Engineer: The target is L-2-amino-thiazoline-4-carboxylic acid hydrolase from unclassified Candidatus Bathyarchaeota: MSRKKDTYTYDECFEQVRTMARLFGLMFYHFSNLAVEEMGEKKGKEFVAKVVKRFGLERAKRVKAEVKKLGLKPTLENYGKVLDLPRIGWGGSTRETFCPFAEVWMEKGAEDLCKLYCDVDIWKFVGYSSKIKVKRLKSVLEGDSDCAYDVKEEK

The starting minibinder is: GLSEEEEEKFEELKSKVKEILKKYAEANESLDSELEDLEVLLENIIDDDGDEDDIKNAMEQFLSIEDIFSEEEKEEIVEEAVEAFKKIKNQ

Co-folded model of the target and the binder:
Amino acid sequence: MSRKKDTYTYDECFEQVRTMARLFGLMFYHFSNLAVEEMGEKKGKEFVAKVVKRFGLERAKRVKAEVKKLGLKPTLENYGKVLDLPRIGWGGSTRETFCPFAEVWMEKGAEDLCKLYCDVDIWKFVGYSSKIKVKRLKSVLEGDSDCAYDVKEEK
Amino acid sequence: GLSEEEEEKFEELKSKVKEILKKYAEANESLDSELEDLEVLLENIIDDDGDEDDIKNAMEQFLSIEDIFSEEEKEEIVEEAVEAFKKIKNQ
């Protein structure tokens, strides 16, 4: 087997990351849609919200453990020193990109349901530090031009 | 992680908050997995040397998606958790 393709260009890696993100978005769409179909809208959305909470808290625990492994306190600044999200393809990228999850969910017409996933960004910080407060300000899934969060760290 | 003293305070806080939640929950409702999630938040408060605003915010965030409690019950749960925390912190 040839080994001449042991490296990838930035653009190839960028597209690989976005492809995986779109597949995750599709999986979440089918998960959340089926939950509502099987359990009803209220109970299904509630179940989905709780799964998102647990996922966010799991990510928070992993990041906190890595920050402490580096000998650092779990501050907002130090969150950024550990890989949580990909730093290529979307969020944290040096190239502005539209959210690949939102692309998929808007394509499916499922913005209202799938926006439940966005609370993961609240749970991951709340689960990381009792000193960090997070509030969602804007969401493309609600018709805003971009997504924005107010993230504040208490003393 | 936690020092021996911090671990004792965490276990006491965890026990008190679980008691509070069970007081308001109906007999047939299981909270086991939700309590595991809550423990993450409570441990952080102890680890971060948090204050009563921190426990208040954590409990409010946790309860925000728990629809088995009325809004009045949520307010009472938060108040009782803050009081339990204050007693533990002031031992």

Analyst: All structures and outcomes here come from prediction, with no affinity measured.

Engineer: What does N44S do? Binder N44 hydrogen-bonds to target K64 and the backbone of target G127.

Analyst: The modelled interface deteriorates, so the starting design remains the incumbent. Serine keeps both hydrogen bonds, while binder D47 loses its salt bridge to K64 and some packing appears nearby. These mixed changes give no clear cause.

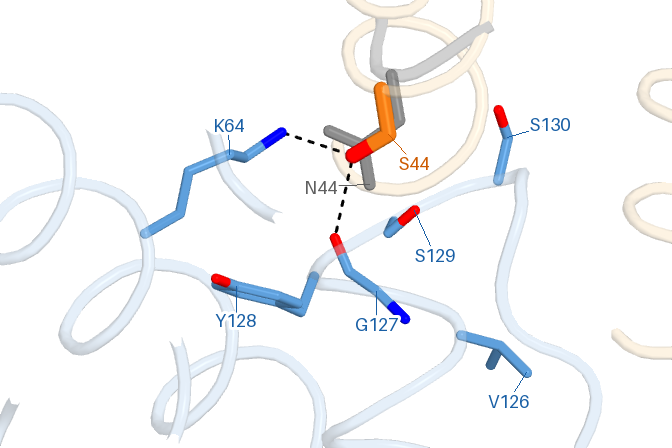
N44S near target K64 and G127, with the old side chain gray, the new one orange and target residues blue. The close-ups each come from a single predicted structure, whose polar contacts are dashed; a bond that most other predictions lack is treated as absent in the text.

Engineer: And L41V? The leucine rests against target V126.

Analyst: That candidate is inferior by the score. Valine hardly reaches V126, so it is probably too short for this hydrophobic contact.

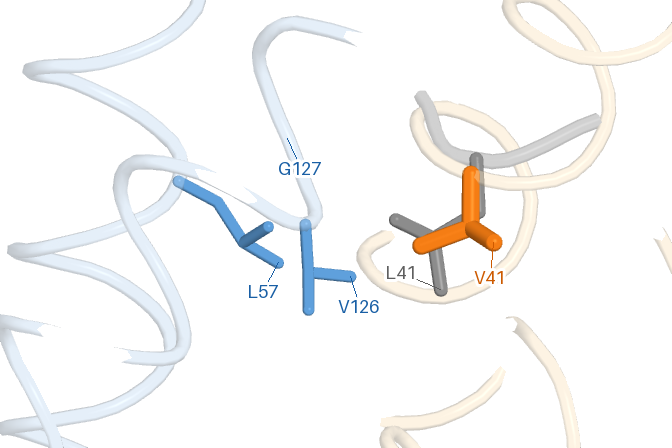
L41V beside target L57, V126 and G127.

Engineer: What about D54A/Q61H? Binder D54 forms a salt bridge with target K131, and Q61 lies against target W123.

Analyst: The modelled interface improves, and both swaps enter the incumbent. A54 only grazes target S130, while H61 contacts both W123 and target V126. Binder D48 gains a backbone hydrogen bond to K131, and binder D53 pairs with target K133, though it also nears the acidic target E154. The histidine ring may suit the nonpolar patch, but neither swap can be credited separately.

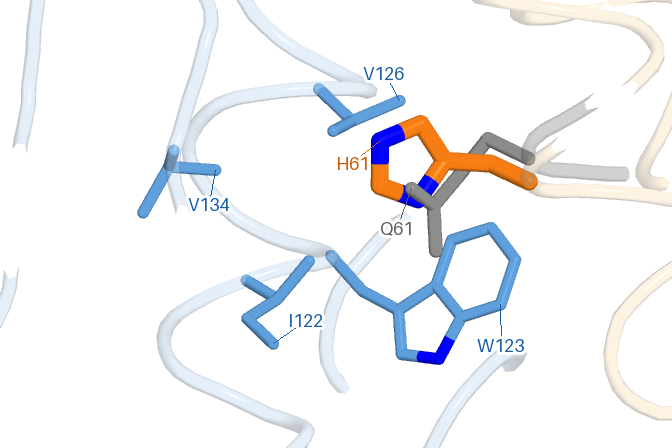
Q61H among target I122, W123, V126 and V134.

Engineer: How does L41F/D47N fare? L41 touches target V126, and D47 has salt bridges to target K64 and K68.

Analyst: It is far inferior by the score. F41 reaches target L57, W123 and V126, but N47 makes little contact with either lysine. Lost charge pairing or an oversized ring could be responsible.

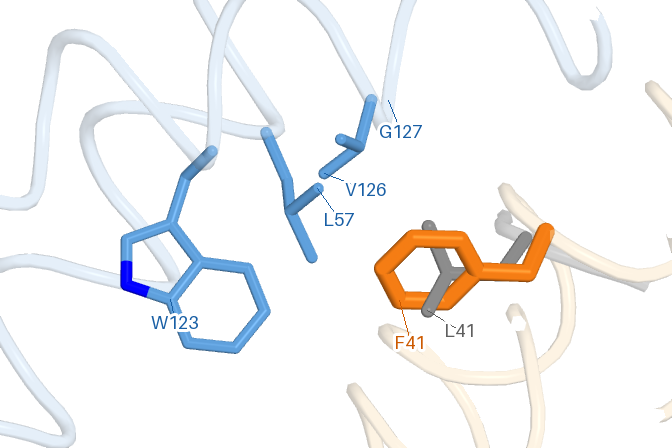
L41F with target L57, W123 and V126.

Engineer: G50A changes a binder loop glycine that just brushes target S130. What happens?

Analyst: The modelled interface deteriorates. Alanine's contact is equally faint, and binder E66 loses its salt bridge to target K53. The loop may prefer glycine's backbone freedom, though the local contacts reveal little.

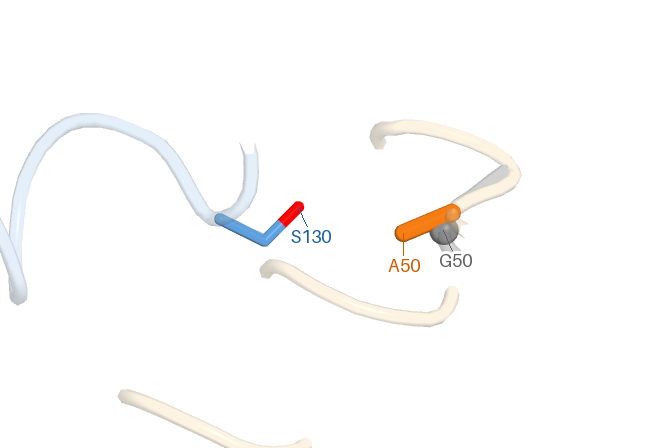
G50A next to target S130.

Engineer: What of V40Y, in the binder's second helix? The valine leans on target K61.

Analyst: This candidate is superior by the score and becomes the incumbent. Tyrosine keeps K61, packs against target G127 and hydrogen-bonds to its backbone, so its reach and hydroxyl probably explain the gain. Nearby polar contacts also rearrange: binder E34 moves its salt bridging from target K50 to K53 and R54, binder S30 bonds to K50, and binder D37 and D47 lose their bridges to target R54 and K64, respectively.

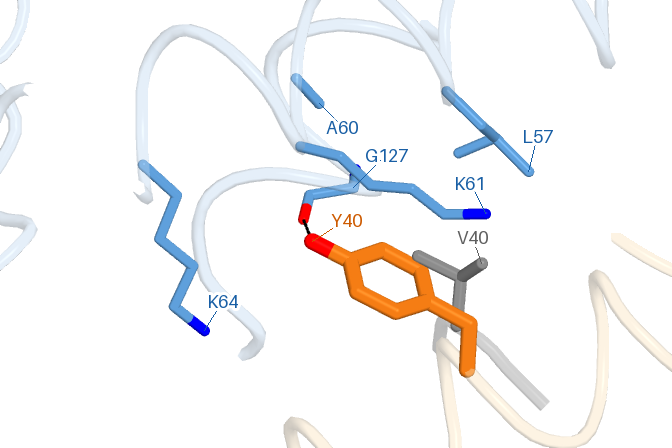
V40Y near target L57, K61, K64 and G127.

Engineer: And D37E? The aspartate sits against target K53 and L57, with a salt bridge to K53.

Analyst: The modelled interface deteriorates. Glutamate keeps L57 but trades K53 for target R54. Since the charge is unchanged, the added length may fit less well.

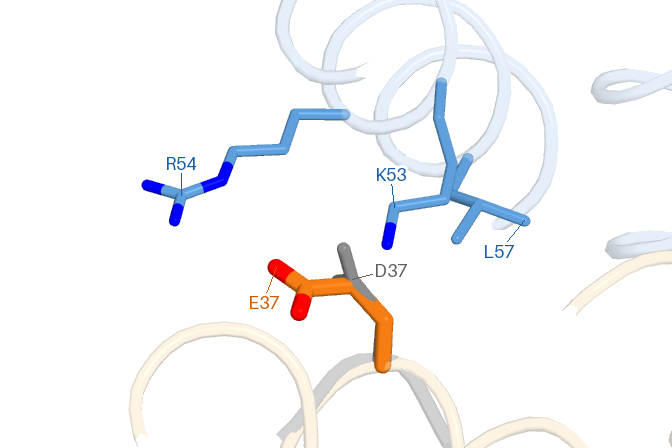
D37E with target K53, R54 and L57.

Engineer: How about G50A/A54Q? G50 skims target S130, and A54 now packs against it.

Analyst: The score is about level, so the incumbent stays. A50 still skims S130, Q54 contacts S130 and target K131, and binder N44 and I45 gain backbone hydrogen bonds to S130. Glutamine might offset a cost from G50A, but the incumbent has changed since that swap appeared alone.

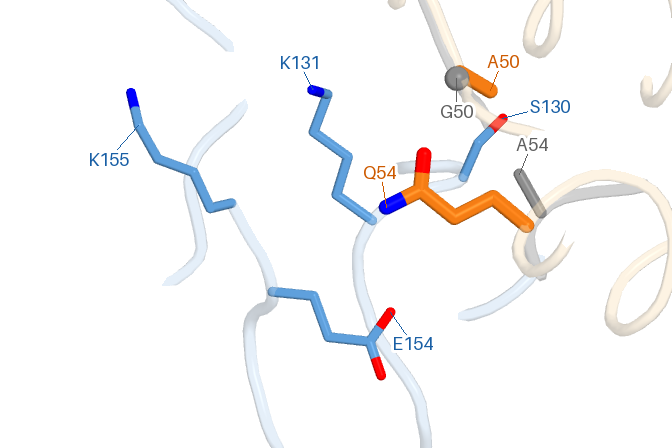
G50A/A54Q near target S130, K131 and E154.

Engineer: What does D37E/F62A give? D37 engages target K53 and L57, while F62 has only glancing contact with target K53 and W123.

Analyst: A candidate that is inferior by the score. E37 keeps its packing and bridges both K53 and target R54, A62 remains marginal, and binder E34 loses its bridge to K53. Glutamate may again disturb the charged network, or losing the phenylalanine may loosen the binder itself.

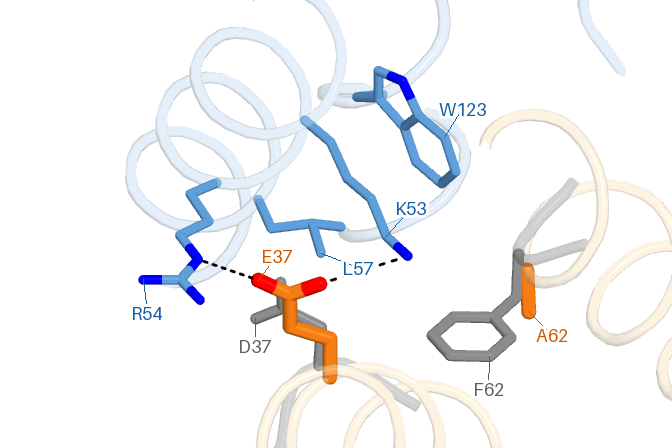
D37E/F62A with target K53, R54, L57 and W123.

Engineer: And I45V/A54Q? Both old residues meet target S130, I45 only lightly.

Analyst: The modelled interface holds steady, and neither swap is kept. V45 settles against S130, while Q54 touches S130 and target K131 and hydrogen-bonds to target E154. Binder D48 loses a salt bridge to target K64, which may cancel those gains.

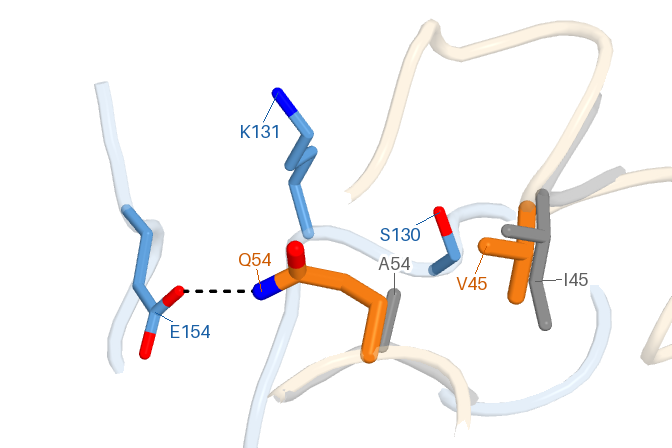
I45V/A54Q near target S130, K131 and E154.

Engineer: What about I45V/E66V? I45 grazes target S130, and loop residue E66 pairs with target K50 while lying near the like-charged target E46.

Analyst: Here the modelled interface deteriorates. V45 hardly touches S130, and V66 has no stable target contact. Removing an acid beside the target's lysines is a plausible cause, though the pair doesn't isolate it.

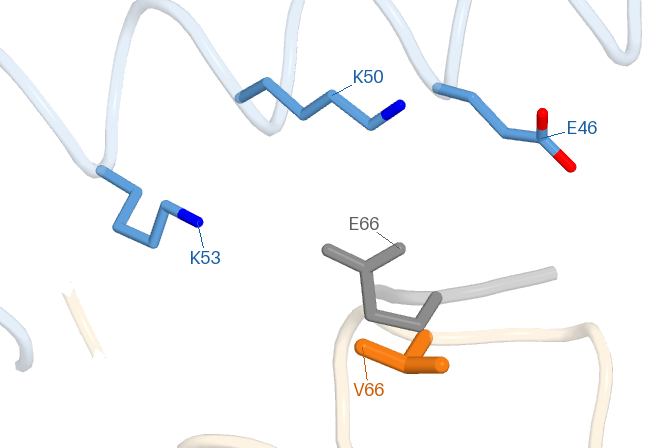
E66V with target E46, K50 and K53.

Engineer: And I45V/D67P? I45 has that faint S130 contact, and D67 forms a salt bridge with target K42, close to target E46.

Analyst: It roughly ties with the incumbent, which stays. V45 packs against S130 and P67 against E46. Binder E66 loses its bridge to target K50 here too, so that bridge alone may not explain the previous result.

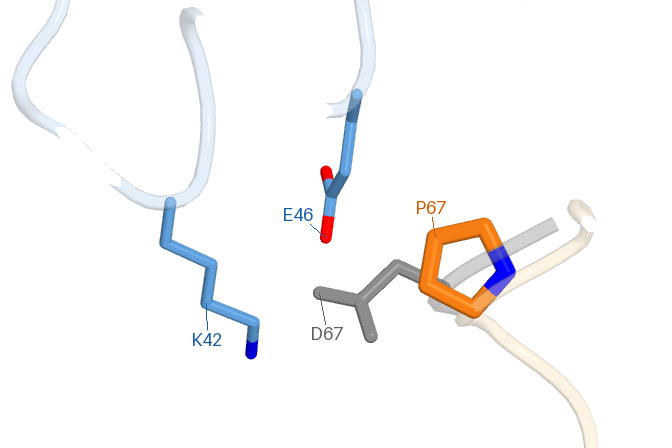
D67P beside target K42 and E46.

Engineer: What does D67P do alone, starting from the same K42 salt bridge?

Analyst: The score is essentially unchanged, and D67 is retained. Proline again rests on target E46. Giving up an attraction and a repulsion together may balance out.

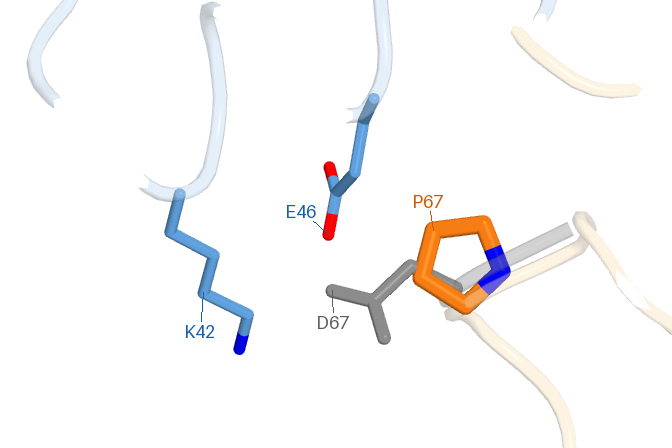
D67P as a single swap, with target K42 and E46.

Engineer: How does D48P fare? Binder D48 has a salt bridge to target K64 and hydrogen bonds to target S130 and K131.

Analyst: The modelled interface deteriorates sharply, and the prediction cannot place the binder reliably. Proline removes the carboxylate and the backbone amide hydrogen, so it probably dismantles those bonds and may distort the end of the second helix.

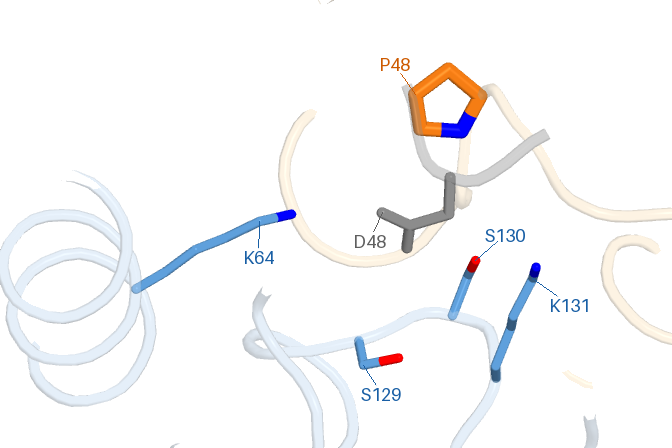
D48P laid onto the earlier design's pose, near target K64, S130 and K131.

Engineer: And D47E? The aspartate currently pairs with target K68.

Analyst: The two are comparable by the score, so the incumbent stands. Glutamate bridges both target K64 and K68, but binder D48 loses K64. The lysine appears simply to change partners.

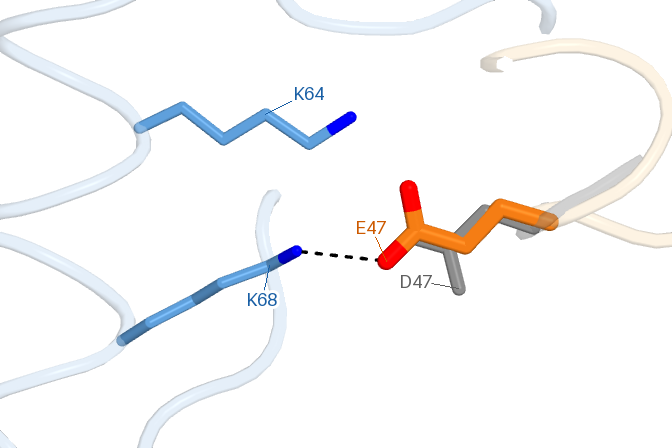
D47E with target K64 and K68.

Engineer: What happens with L41P/D48Y? L41 contacts target V126, and D48 bonds to target K64, S130 and K131.

Analyst: The candidate is far inferior by the score, with no dependable binding arrangement. Proline could break the helix, and tyrosine could disrupt the aspartate's polar network. Their effects can't be separated.

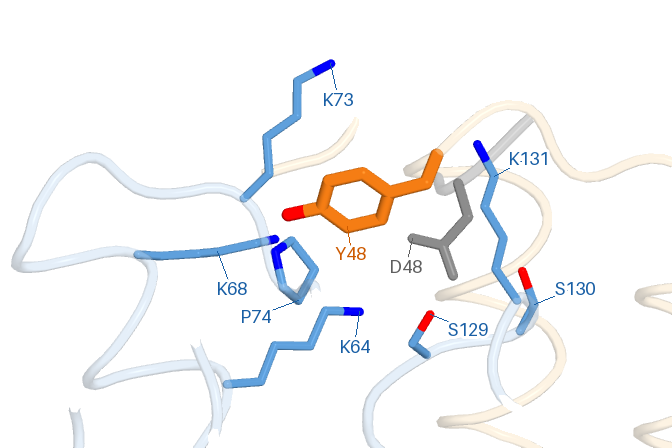
D48Y near target K64, K68, S130 and K131.

Engineer: What about E34Y? Binder E34 lies against target K50 and forms salt bridges with target K53 and R54.

Analyst: The modelled interface deteriorates. Tyrosine keeps the K50 packing but loses both bridges, and binder S30 loses its hydrogen bond to K50. This basic patch seems to prefer an acid.

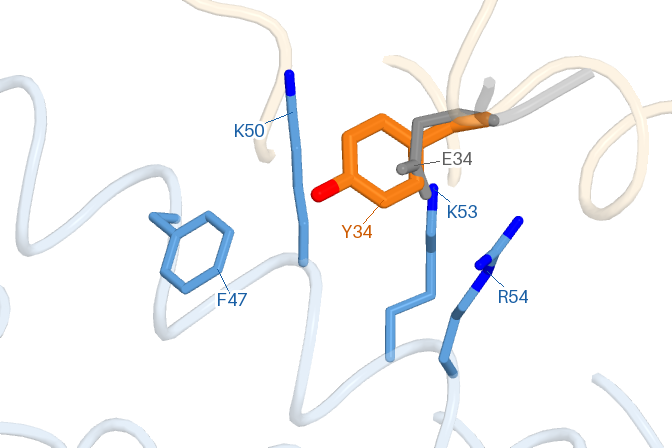
E34Y among target F47, K50, K53 and R54.

Engineer: Which design is best overall?

Analyst: The incumbent carrying V40Y/D54A/Q61H. It is far superior to the start by the score, and its interface is predicted with confidence: GLSEEEEEKFEELKSKVKEILKKYAEANESLDSELEDLEYLLENIIDDDGDEDAIKNAMEHFLSIEDIFSEEEKEEIVEEAVEAFKKIKNQ

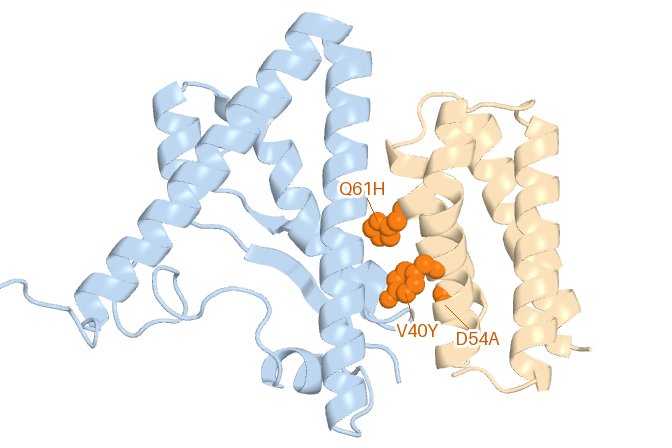
The final complex, with the target pale blue, the binder pale orange and the side chains of V40Y/D54A/Q61H as orange spheres.

Engineer: So what does this target want from a binder?

Analyst: The predictions favor an acidic helix laid along the target's basic residues. Binder E34 and D37 face target K53 and R54, with the shorter aspartate preferred at 37. Binder D48 ties target K64 to the S130 loop, while position 47 accepts either acid.

Between those charged groups, they favor tyrosine at binder position 40, reaching the backbone of target G127, leucine at 41 against target V126, and asparagine over serine at 44. On the binder's third helix, H61 against target W123 and V126 is favored in combination with A54. Binder position 67 tolerates proline, and I45V/A54Q makes little difference.

The modelled results argue against shortening binder L41, replacing E34 with an aromatic ring and, especially, putting proline at 48. Glycine is the safer choice at 50. Candidates with proline or phenylalanine at 41, tyrosine at 48, or no acid at 47 or 66 also lose ground, though that evidence comes only from paired swaps. Extra contacts alone do not ensure better predicted binding, particularly when a neighbor loses its partner in exchange.